Side-chain substitutions in a minibinder against an ArsR-type helix-turn-helix protein

The target, an HTH arsR-type domain-containing protein, had this sequence: MINQVDFFKCLSDQTRLNILKLVLNKQNICVCELTEQLELSQPKISRHLALLRTHGVLLDERKGQWVYYSLNPDLPVWALDILKVIENDESETRIKQQDQLFITTTCCD

The starting minibinder, 81 residues long, had this one: NSEEEEEEREELKEAMVKFLKFYIKQLRELVNDEDGDEKEAKTYLRVLKLVLKIFAEEFGEEAAEEYIEEVKAIEKKMARQ

Modelled complex:
Amino acid sequence: MINQVDFFKCLSDQTRLNILKLVLNKQNICVCELTEQLELSQPKISRHLALLRTHGVLLDERKGQWVYYSLNPDLPVWALDILKVIENDESETRIKQQDQLFITTTCCD
Amino acid sequence: NSEEEEEEREELKEAMVKFLKFYIKQLRELVNDEDGDEKEAKTYLRVLKLVLKIFAEEFGEEAAEEYIEEVKAIEKKMARQ
Repeated sequence: MINQVDFFKCLSDQTRLNILKLVLNKQNICVCELTEQLELSQPKISRHLALLRTHGVLLDERKGQWVYYSLNPDLPVWALDILKVIENDESETRIKQQDQLFITTTCCD
Repeated sequence: NSEEEEEEREELKEAMVKFLKFYIKQLRELVNDEDGDEKEAKTYLRVLKLVLKIFAEEFGEEAAEEYIEEVKAIEKKMARQ
């Protein structure tokens, strides 16, 4: 169960916000894709992911050799409402057709 | 224990204030930048309005007044652009 303090702390960092935007858009994303998209080192990305997982914002799942991250579906309604605002703006604009870029090609396959 | 609950409540207030200040700063920078992303600014504005509603419900309208007025001023500036 995530507490409110940890949730607001998790969202008060630009790198973690950018990670969350990608996870919300893609639903299920691996570390190497996050590293590529954000142009940050894998240790930096992994540290932020560990914080998000430890506090219950994200879940991880190992699929073969790779770890994938997705949003924790058991987040309380107030947390989901905040995240939905972030997701809806991205979805409404459709600035990029993300399905064209990498759905069939991943560095994690 | 009521002392532990009061400490947790104060810690939440501090975390939410830091959150509000962080997002207000980001929103102000986007709005003041000629090349700022208008859609991202609207996203920050929506987040701020939602969190301010939660903050006011939890800690009272008086505690939230300062941030509400800041966000209103930024929103008014956005409408003039």

The binder used its first two helices to cover a largely helical site. Helix 1 lay across the target's Gln4, Val5, Phe8 and Leu11, reaching the loop at Ser12 and Asp13. Helix 2 met the target's Asp81, Ile82 and Val85, and both helices touched Phe8, Gln14 and Leu17. The structures and binding effects described here, however reasonable they look, were all computed and not measured.

1. Changing the binder's Leu12 to Met in helix 1 and Glu40 to Leu in helix 2 reduced predicted binding. Leu12 had rested against the target's Gln4, Val5 and Phe8, while Glu40 had formed a salt bridge with its Lys21. The variant could not be placed reliably on the target. A more flexible chain at 12 or the missing charge at 40 could have been responsible.

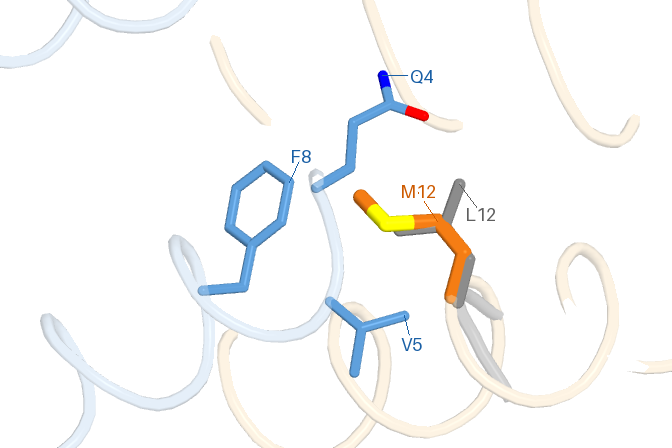
Leu12 to Met, laid onto the earlier pose beside target Gln4, Val5 and Phe8, with the old side chain gray, the new one orange and target residues blue. In every panel, a dashed line is a polar contact in that particular model; the discussion ignores those that don't recur across predictions.

2. With binder Met16 to Ile and Arg46 to His, predicted affinity was essentially unchanged. On helix 1, Ile16 met the target's Phe8 as Met had. On helix 2, Arg46 had only grazed target Val85 and Asp89, whereas His settled against Val85. That closer contact brought no net benefit, and neither substitution was kept.

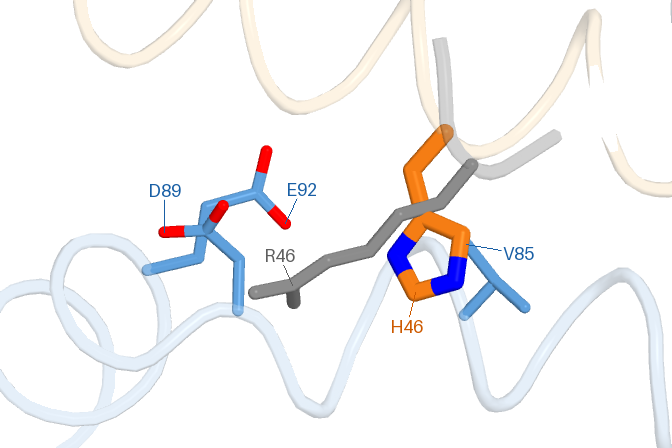
Arg46 to His, with target Val85, Asp89 and Glu92.

3. Binder Ala15 to His, in helix 1, underperformed in silico. The alanine methyl had sat against the target's Val5, and with histidine there was no dependable model of the complex. A bulky, polar ring probably fitted poorly where the helix passed so close to the target.

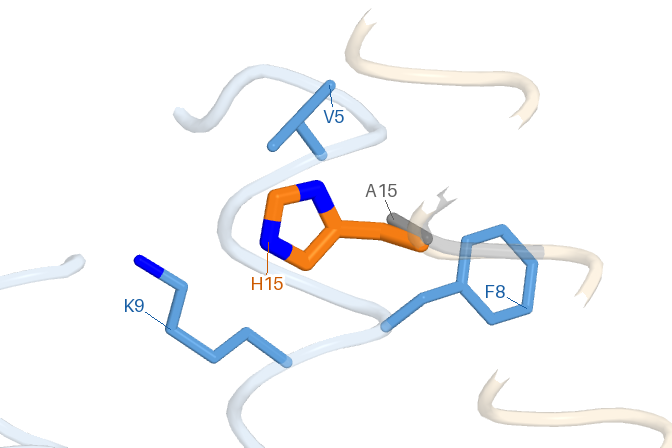
Ala15 to His, with target Val5, Phe8 and Lys9.

4. Binder Lys18 to Asp and Tyr23 to His, both in helix 1, strengthened the modelled interaction, and the variant became the best design so far. Lys18 had made no lasting contact, and Asp just reached the target's Ser12. Tyr23 had hydrogen-bonded to the backbone of target Leu11 and leaned on Leu17, but His only brushed them. Elsewhere, binder Lys39 gained target Glu90, while binder Tyr44 lost Leu17. These contacts did not readily explain the gain, and neither substitution could be credited alone.

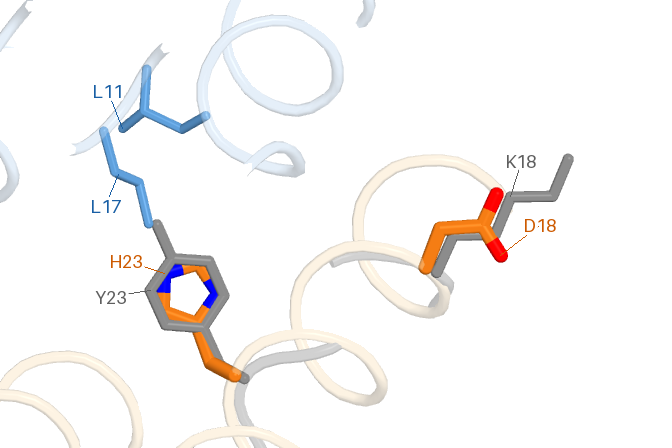
Tyr23 to His and Lys18 to Asp, with target Leu11 and Leu17.

5. Binder Val47 to Leu and Ile54 to Met, in helix 2, raised predicted affinity greatly, and both were carried forward. Val47 had rested on the target's Val85, while Leu touched Ile82 and Val85 only lightly. Ile54 had made no consistent contact, but the longer Met reached target Trp78 and Ile82. Binder His23 also took up the Leu11 backbone hydrogen bond and the Leu17 contact once made by Tyr. Wider hydrophobic coverage and better seating of helix 1 may both have contributed.

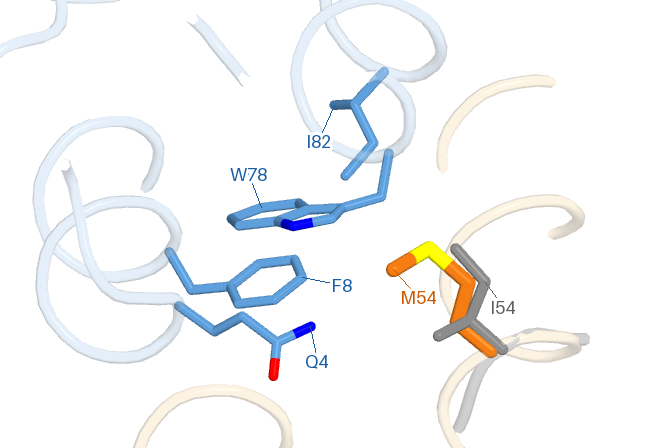
Ile54 to Met, with target Gln4, Phe8, Trp78 and Ile82.

6. Binder Phe19 to Leu, in helix 1, was expected to give a much weaker binder. Leu still met the target's Phe8 and Leu11, as Phe had. However, binder Leu12 lost target Val5, and binder Val51 lost Phe8 and Ile82. The aromatic ring seemed to fill this hydrophobic patch in a way that also kept its neighbours seated.

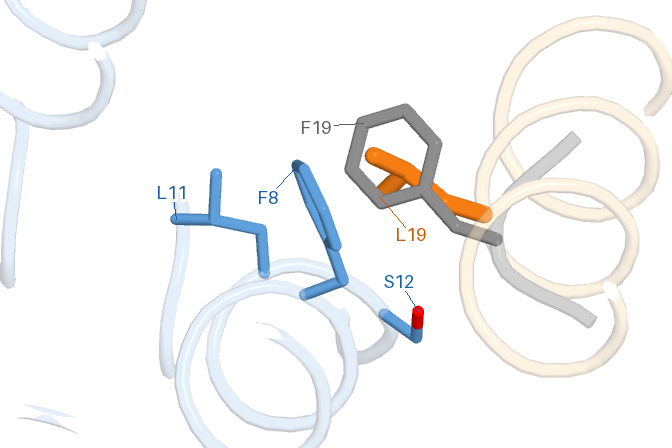
Phe19 to Leu, with target Phe8, Leu11 and Ser12.

7. Predicted binding fell sharply with binder Val51 to Trp. This helix 2 valine had fitted against the target's Phe8 and Ile82, and the variant had no trustworthy bound arrangement. The indole was most likely too large for the space between the two proteins.

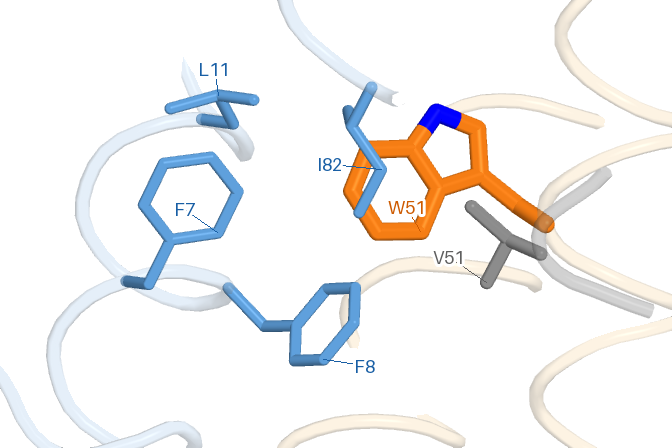
Val51 to Trp, laid onto the earlier pose, with target Phe7, Phe8, Leu11 and Ile82.

8. Binder Glu11 to Arg in helix 1, combined with Val51 to Met in helix 2, weakened the modelled interaction. Arg made less contact with the target's Val5 than Glu had, and Met kept target Phe8 but lost Ile82. Binder Tyr44 regained target Leu17 without offsetting the decline. A longer chain at 51 may have fitted less well, although the charge reversal near the target's Lys9 could also have mattered.

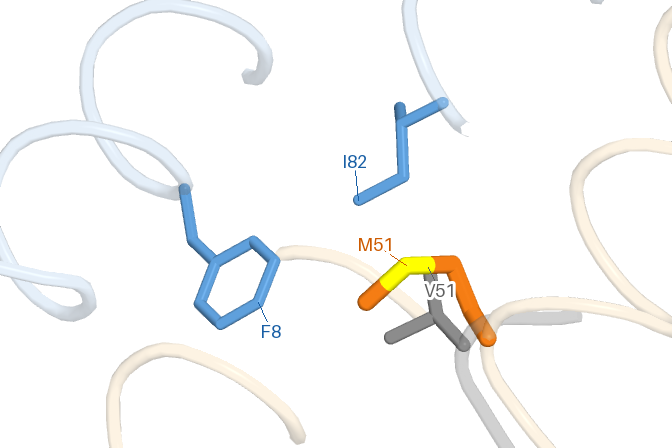
Val51 to Met, with target Phe8 and Ile82.

9. Binder Glu8 to Leu and Glu11 to Ala left predicted binding about where it was, and were not retained. Both lay early in helix 1. Glu8 had no stable partner and Glu11 had rested on the target's Val5, which both replacements merely skimmed. Binder Val51 also lost target Ile82. This end of the helix looked peripheral, with little for a new hydrophobic group to cover.

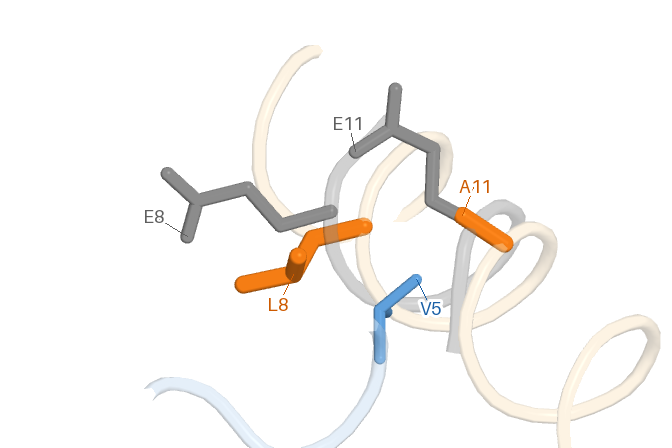
Glu11 to Ala and Glu8 to Leu, with target Val5.

10. Binder Phe22 to Thr, in helix 1, outperformed the best design so far in silico and replaced it. Phe had lain over the target's Ser12, Asp13 and Gln14, whereas Thr scarcely reached Ser12. Binder Gln26 now met target Gln14 and binder Tyr44 returned to Leu17, although Val51 lost target Ile82 and Met54 lost Trp78. A small polar residue probably suited this polar stretch better than a phenyl ring, and may have let nearby side chains approach.

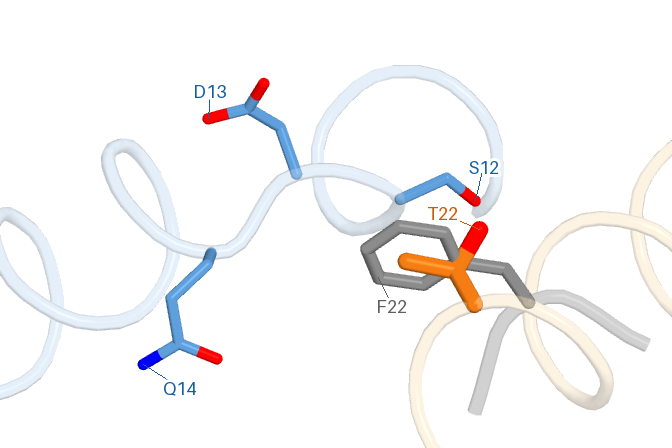
Phe22 to Thr, with target Ser12, Asp13 and Gln14.

11. Binder Gln26 to Arg in helix 1 and Thr43 to Ile in helix 2 made no real difference to predicted affinity. Arg preserved the contact with the target's Gln14. Thr43 had by now only grazed target Val85 and Ile86, and Ile sat more firmly on Ile86, but binder Lys39 lost target Glu90. The gain and loss may have cancelled, and the pair was dropped.

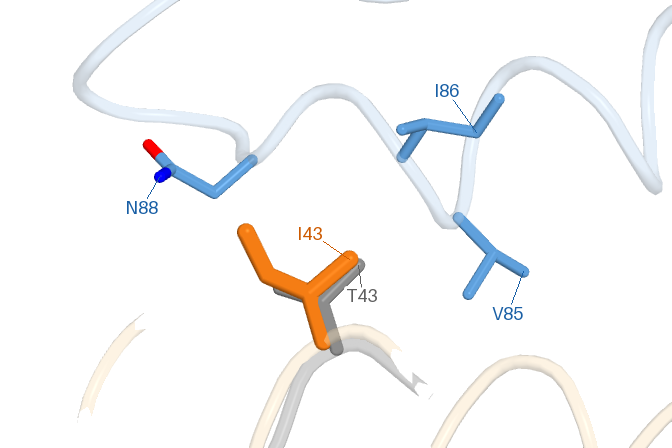
Thr43 to Ile, with target Val85, Ile86 and Asn88.

12. The modelled interaction became much weaker with binder Met16 to Phe and Gln26 to Leu, both in helix 1. Position 16 still met the target's Phe8 and position 26 its Gln14, so the contacts offered no explanation. A rigid ring might have crowded Phe8, or leucine might have been a poor neighbour for the polar Gln14.

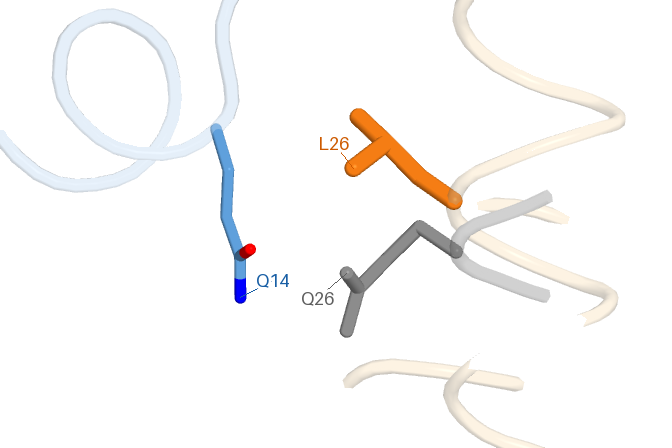
Gln26 to Leu, with target Gln14.

13. Binder Glu11 to Asp and His23 to Asp, again in helix 1, reduced predicted binding greatly. Asp11 lay against the target's Val5, which Glu had by then only brushed. Asp23 lost the hydrogen bond to the target's Leu11 backbone and most of the Leu17 contact, and binder Lys39 lost target Glu90. Position 23 was the likelier cause, since a short carboxylate could neither donate a hydrogen bond nor cover a leucine as a ring could.

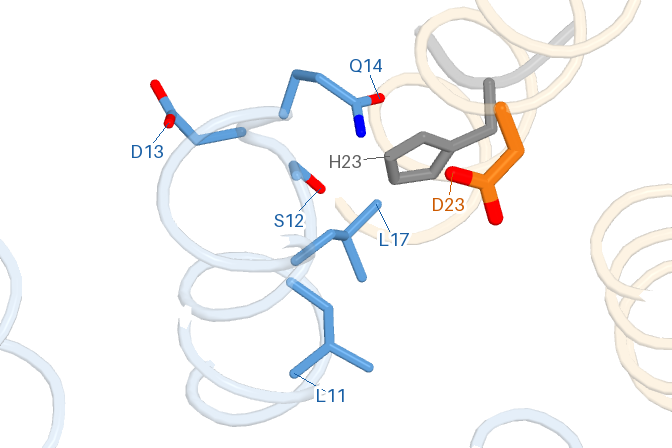
His23 to Asp, with target Leu11, Ser12, Asp13, Gln14 and Leu17.

14. Taking binder Glu11 to Asn and Phe19 to Asn made predicted affinity fall steeply. No convincing complex emerged. Of these helix 1 residues, Glu11 had only skimmed the target's Val5, but Phe19 had covered its Phe8 and Leu11. Since even Leu had been costly at 19, a small amide on that hydrophobic patch was the more probable cause.

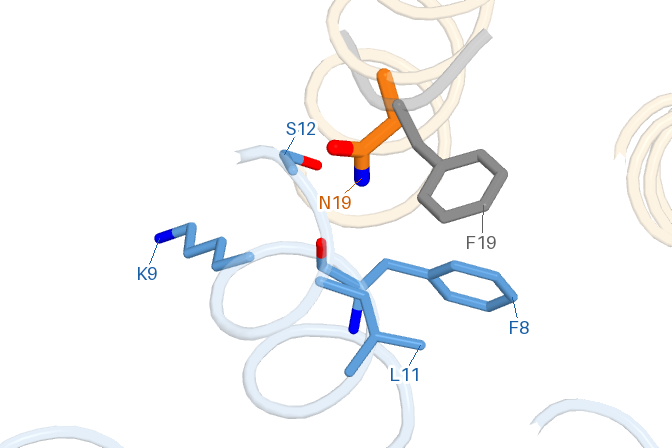
Phe19 to Asn, laid onto the earlier pose, with target Phe8, Lys9, Leu11 and Ser12.

15. Binder Leu12 to Gln in helix 1, with Glu40 to Asp in helix 2, underperformed by a wide margin in silico. Gln hydrogen-bonded to the target's Gln4 but gave up Val5 and Phe8. Asp40 formed a salt bridge with target Lys21, where Glu had retained only slight contact with Gln14, Asn18 and Lys21. The new polar interactions apparently could not replace the lost hydrophobic ones.

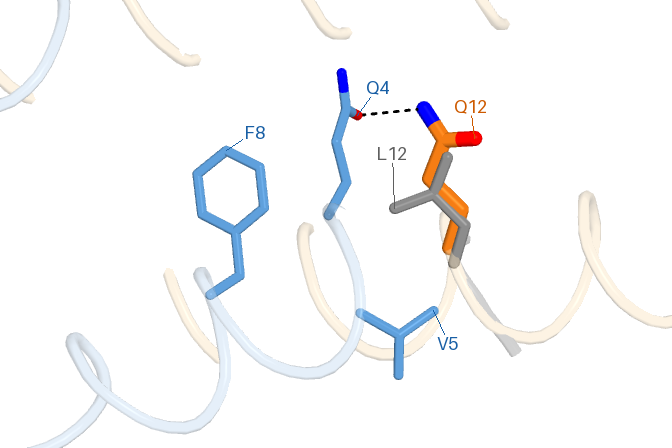
Leu12 to Gln, with target Gln4, Val5 and Phe8.

16. The variant with binder Leu12 to Val and Val51 to Ala was expected to be a far weaker binder. Val12 reached only the target's Gln4, missing Val5 and Phe8, and Ala51 no longer reached Phe8. Binder Lys39 also lost target Glu90. Shortening side chains on both helices probably left Phe8 poorly covered, though their separate costs were unknown.

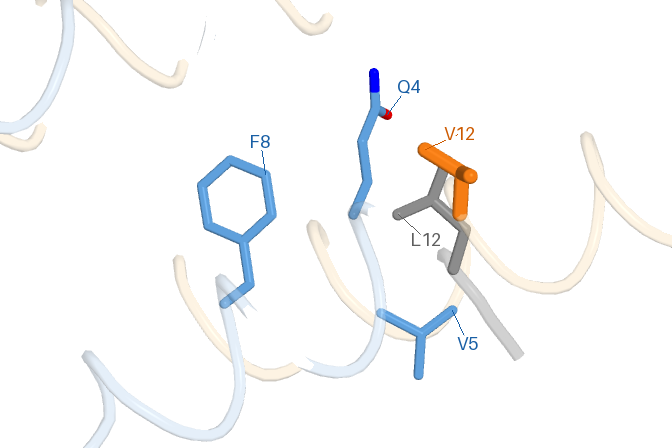
Leu12 to Val, with target Gln4, Val5 and Phe8.

17. Binder Glu11 to Ala, this time alone, left predicted binding unchanged and was not kept. Ala sat against the target's Val5, which Glu had touched only marginally. The carboxylate thus seemed dispensable at this edge of helix 1, supporting the idea that the large losses in variants 13 and 14 came from the accompanying substitutions.

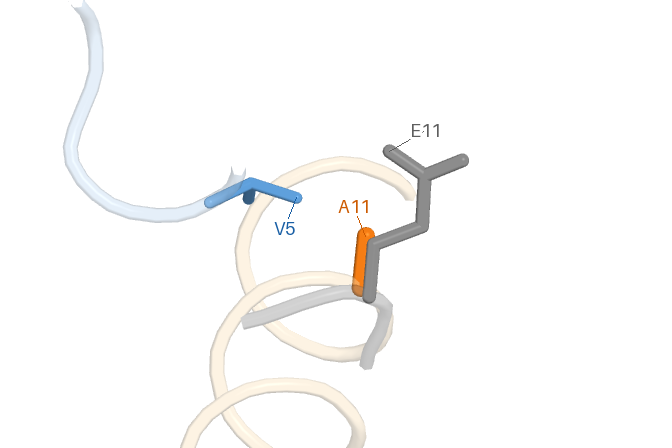
Glu11 to Ala, with target Val5.

18. With binder Leu50 to Lys, in helix 2, the modelled interaction was about as strong as before. Leu had met the target's Ile82, while Lys stretched across Asp81, Ile82 and Val85, and binder Arg46 gained a hydrogen bond to the Val85 backbone. Lysine's aliphatic stem could presumably stand in for leucine, with its charge tolerated near Asp81. The broader contact gave no advantage, so Leu stayed.

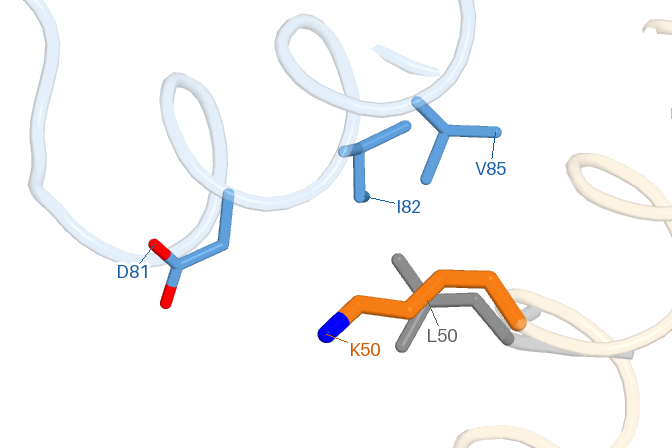
Leu50 to Lys, with target Asp81, Ile82 and Val85.

19. Binder Leu12 to Ser in helix 1 and Leu47 to Phe in helix 2 lowered predicted affinity markedly. The variant's position on the target was left uncertain. Leu12 had covered the target's Gln4, Val5 and Phe8, and Leu47 had lightly touched its Leu17, Ile82 and Val85. Serine probably removed hydrophobic cover, and phenylalanine may have added crowding, but the two effects could not be separated.

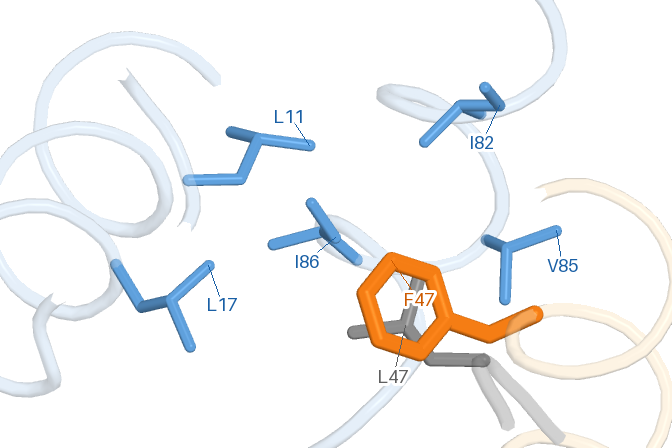
Leu47 to Phe, laid onto the earlier pose, with target Leu11, Leu17, Ile82, Val85 and Ile86.

The best design overall was variant 10, which carried Lys18 to Asp, Phe22 to Thr, Tyr23 to His, Val47 to Leu and Ile54 to Met. Its interface was modelled with confidence, and its predicted binding was far stronger than that of the starting design.

Its sequence was: NSEEEEEEREELKEAMVDFLKTHIKQLRELVNDEDGDEKEAKTYLRLLKLVLKMFAEEFGEEAAEEYIEEVKAIEKKMARQ

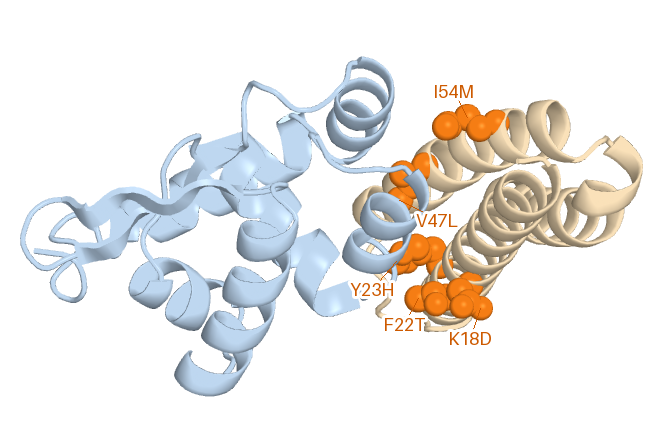
The whole final complex, with the target pale blue, the binder pale orange and side chains that differ from the start as orange spheres.

The predictions favored a closely fitted hydrophobic cluster around the target's Phe8, made from binder Leu12, Met16, Phe19 and Val51, with a small Ala15 against target Val5. Position 19 did best with its aromatic ring and position 51 with a compact, branched chain. Every variant replacing Leu12 fared worse, although each carried a second substitution. Leu47 and Met54 were favored as a pair, with the methionine reaching target Ile82.

Toward the polar part of the site, the predictions favored a small Thr at binder position 22 and a hydrogen-bonding ring at 23, where His (introduced with Asp18) engaged the target's Leu11 backbone and Leu17. Binder Gln26 and Tyr44 completed the contacts around target Gln14, while positions 11 and 50 allowed some latitude. The choices to avoid were bulky rings at 15, 22 or 51, a smaller side chain at 19, probably an acid at 23, and any exchange of hydrophobic cover on Phe8 for polar contacts at the rim.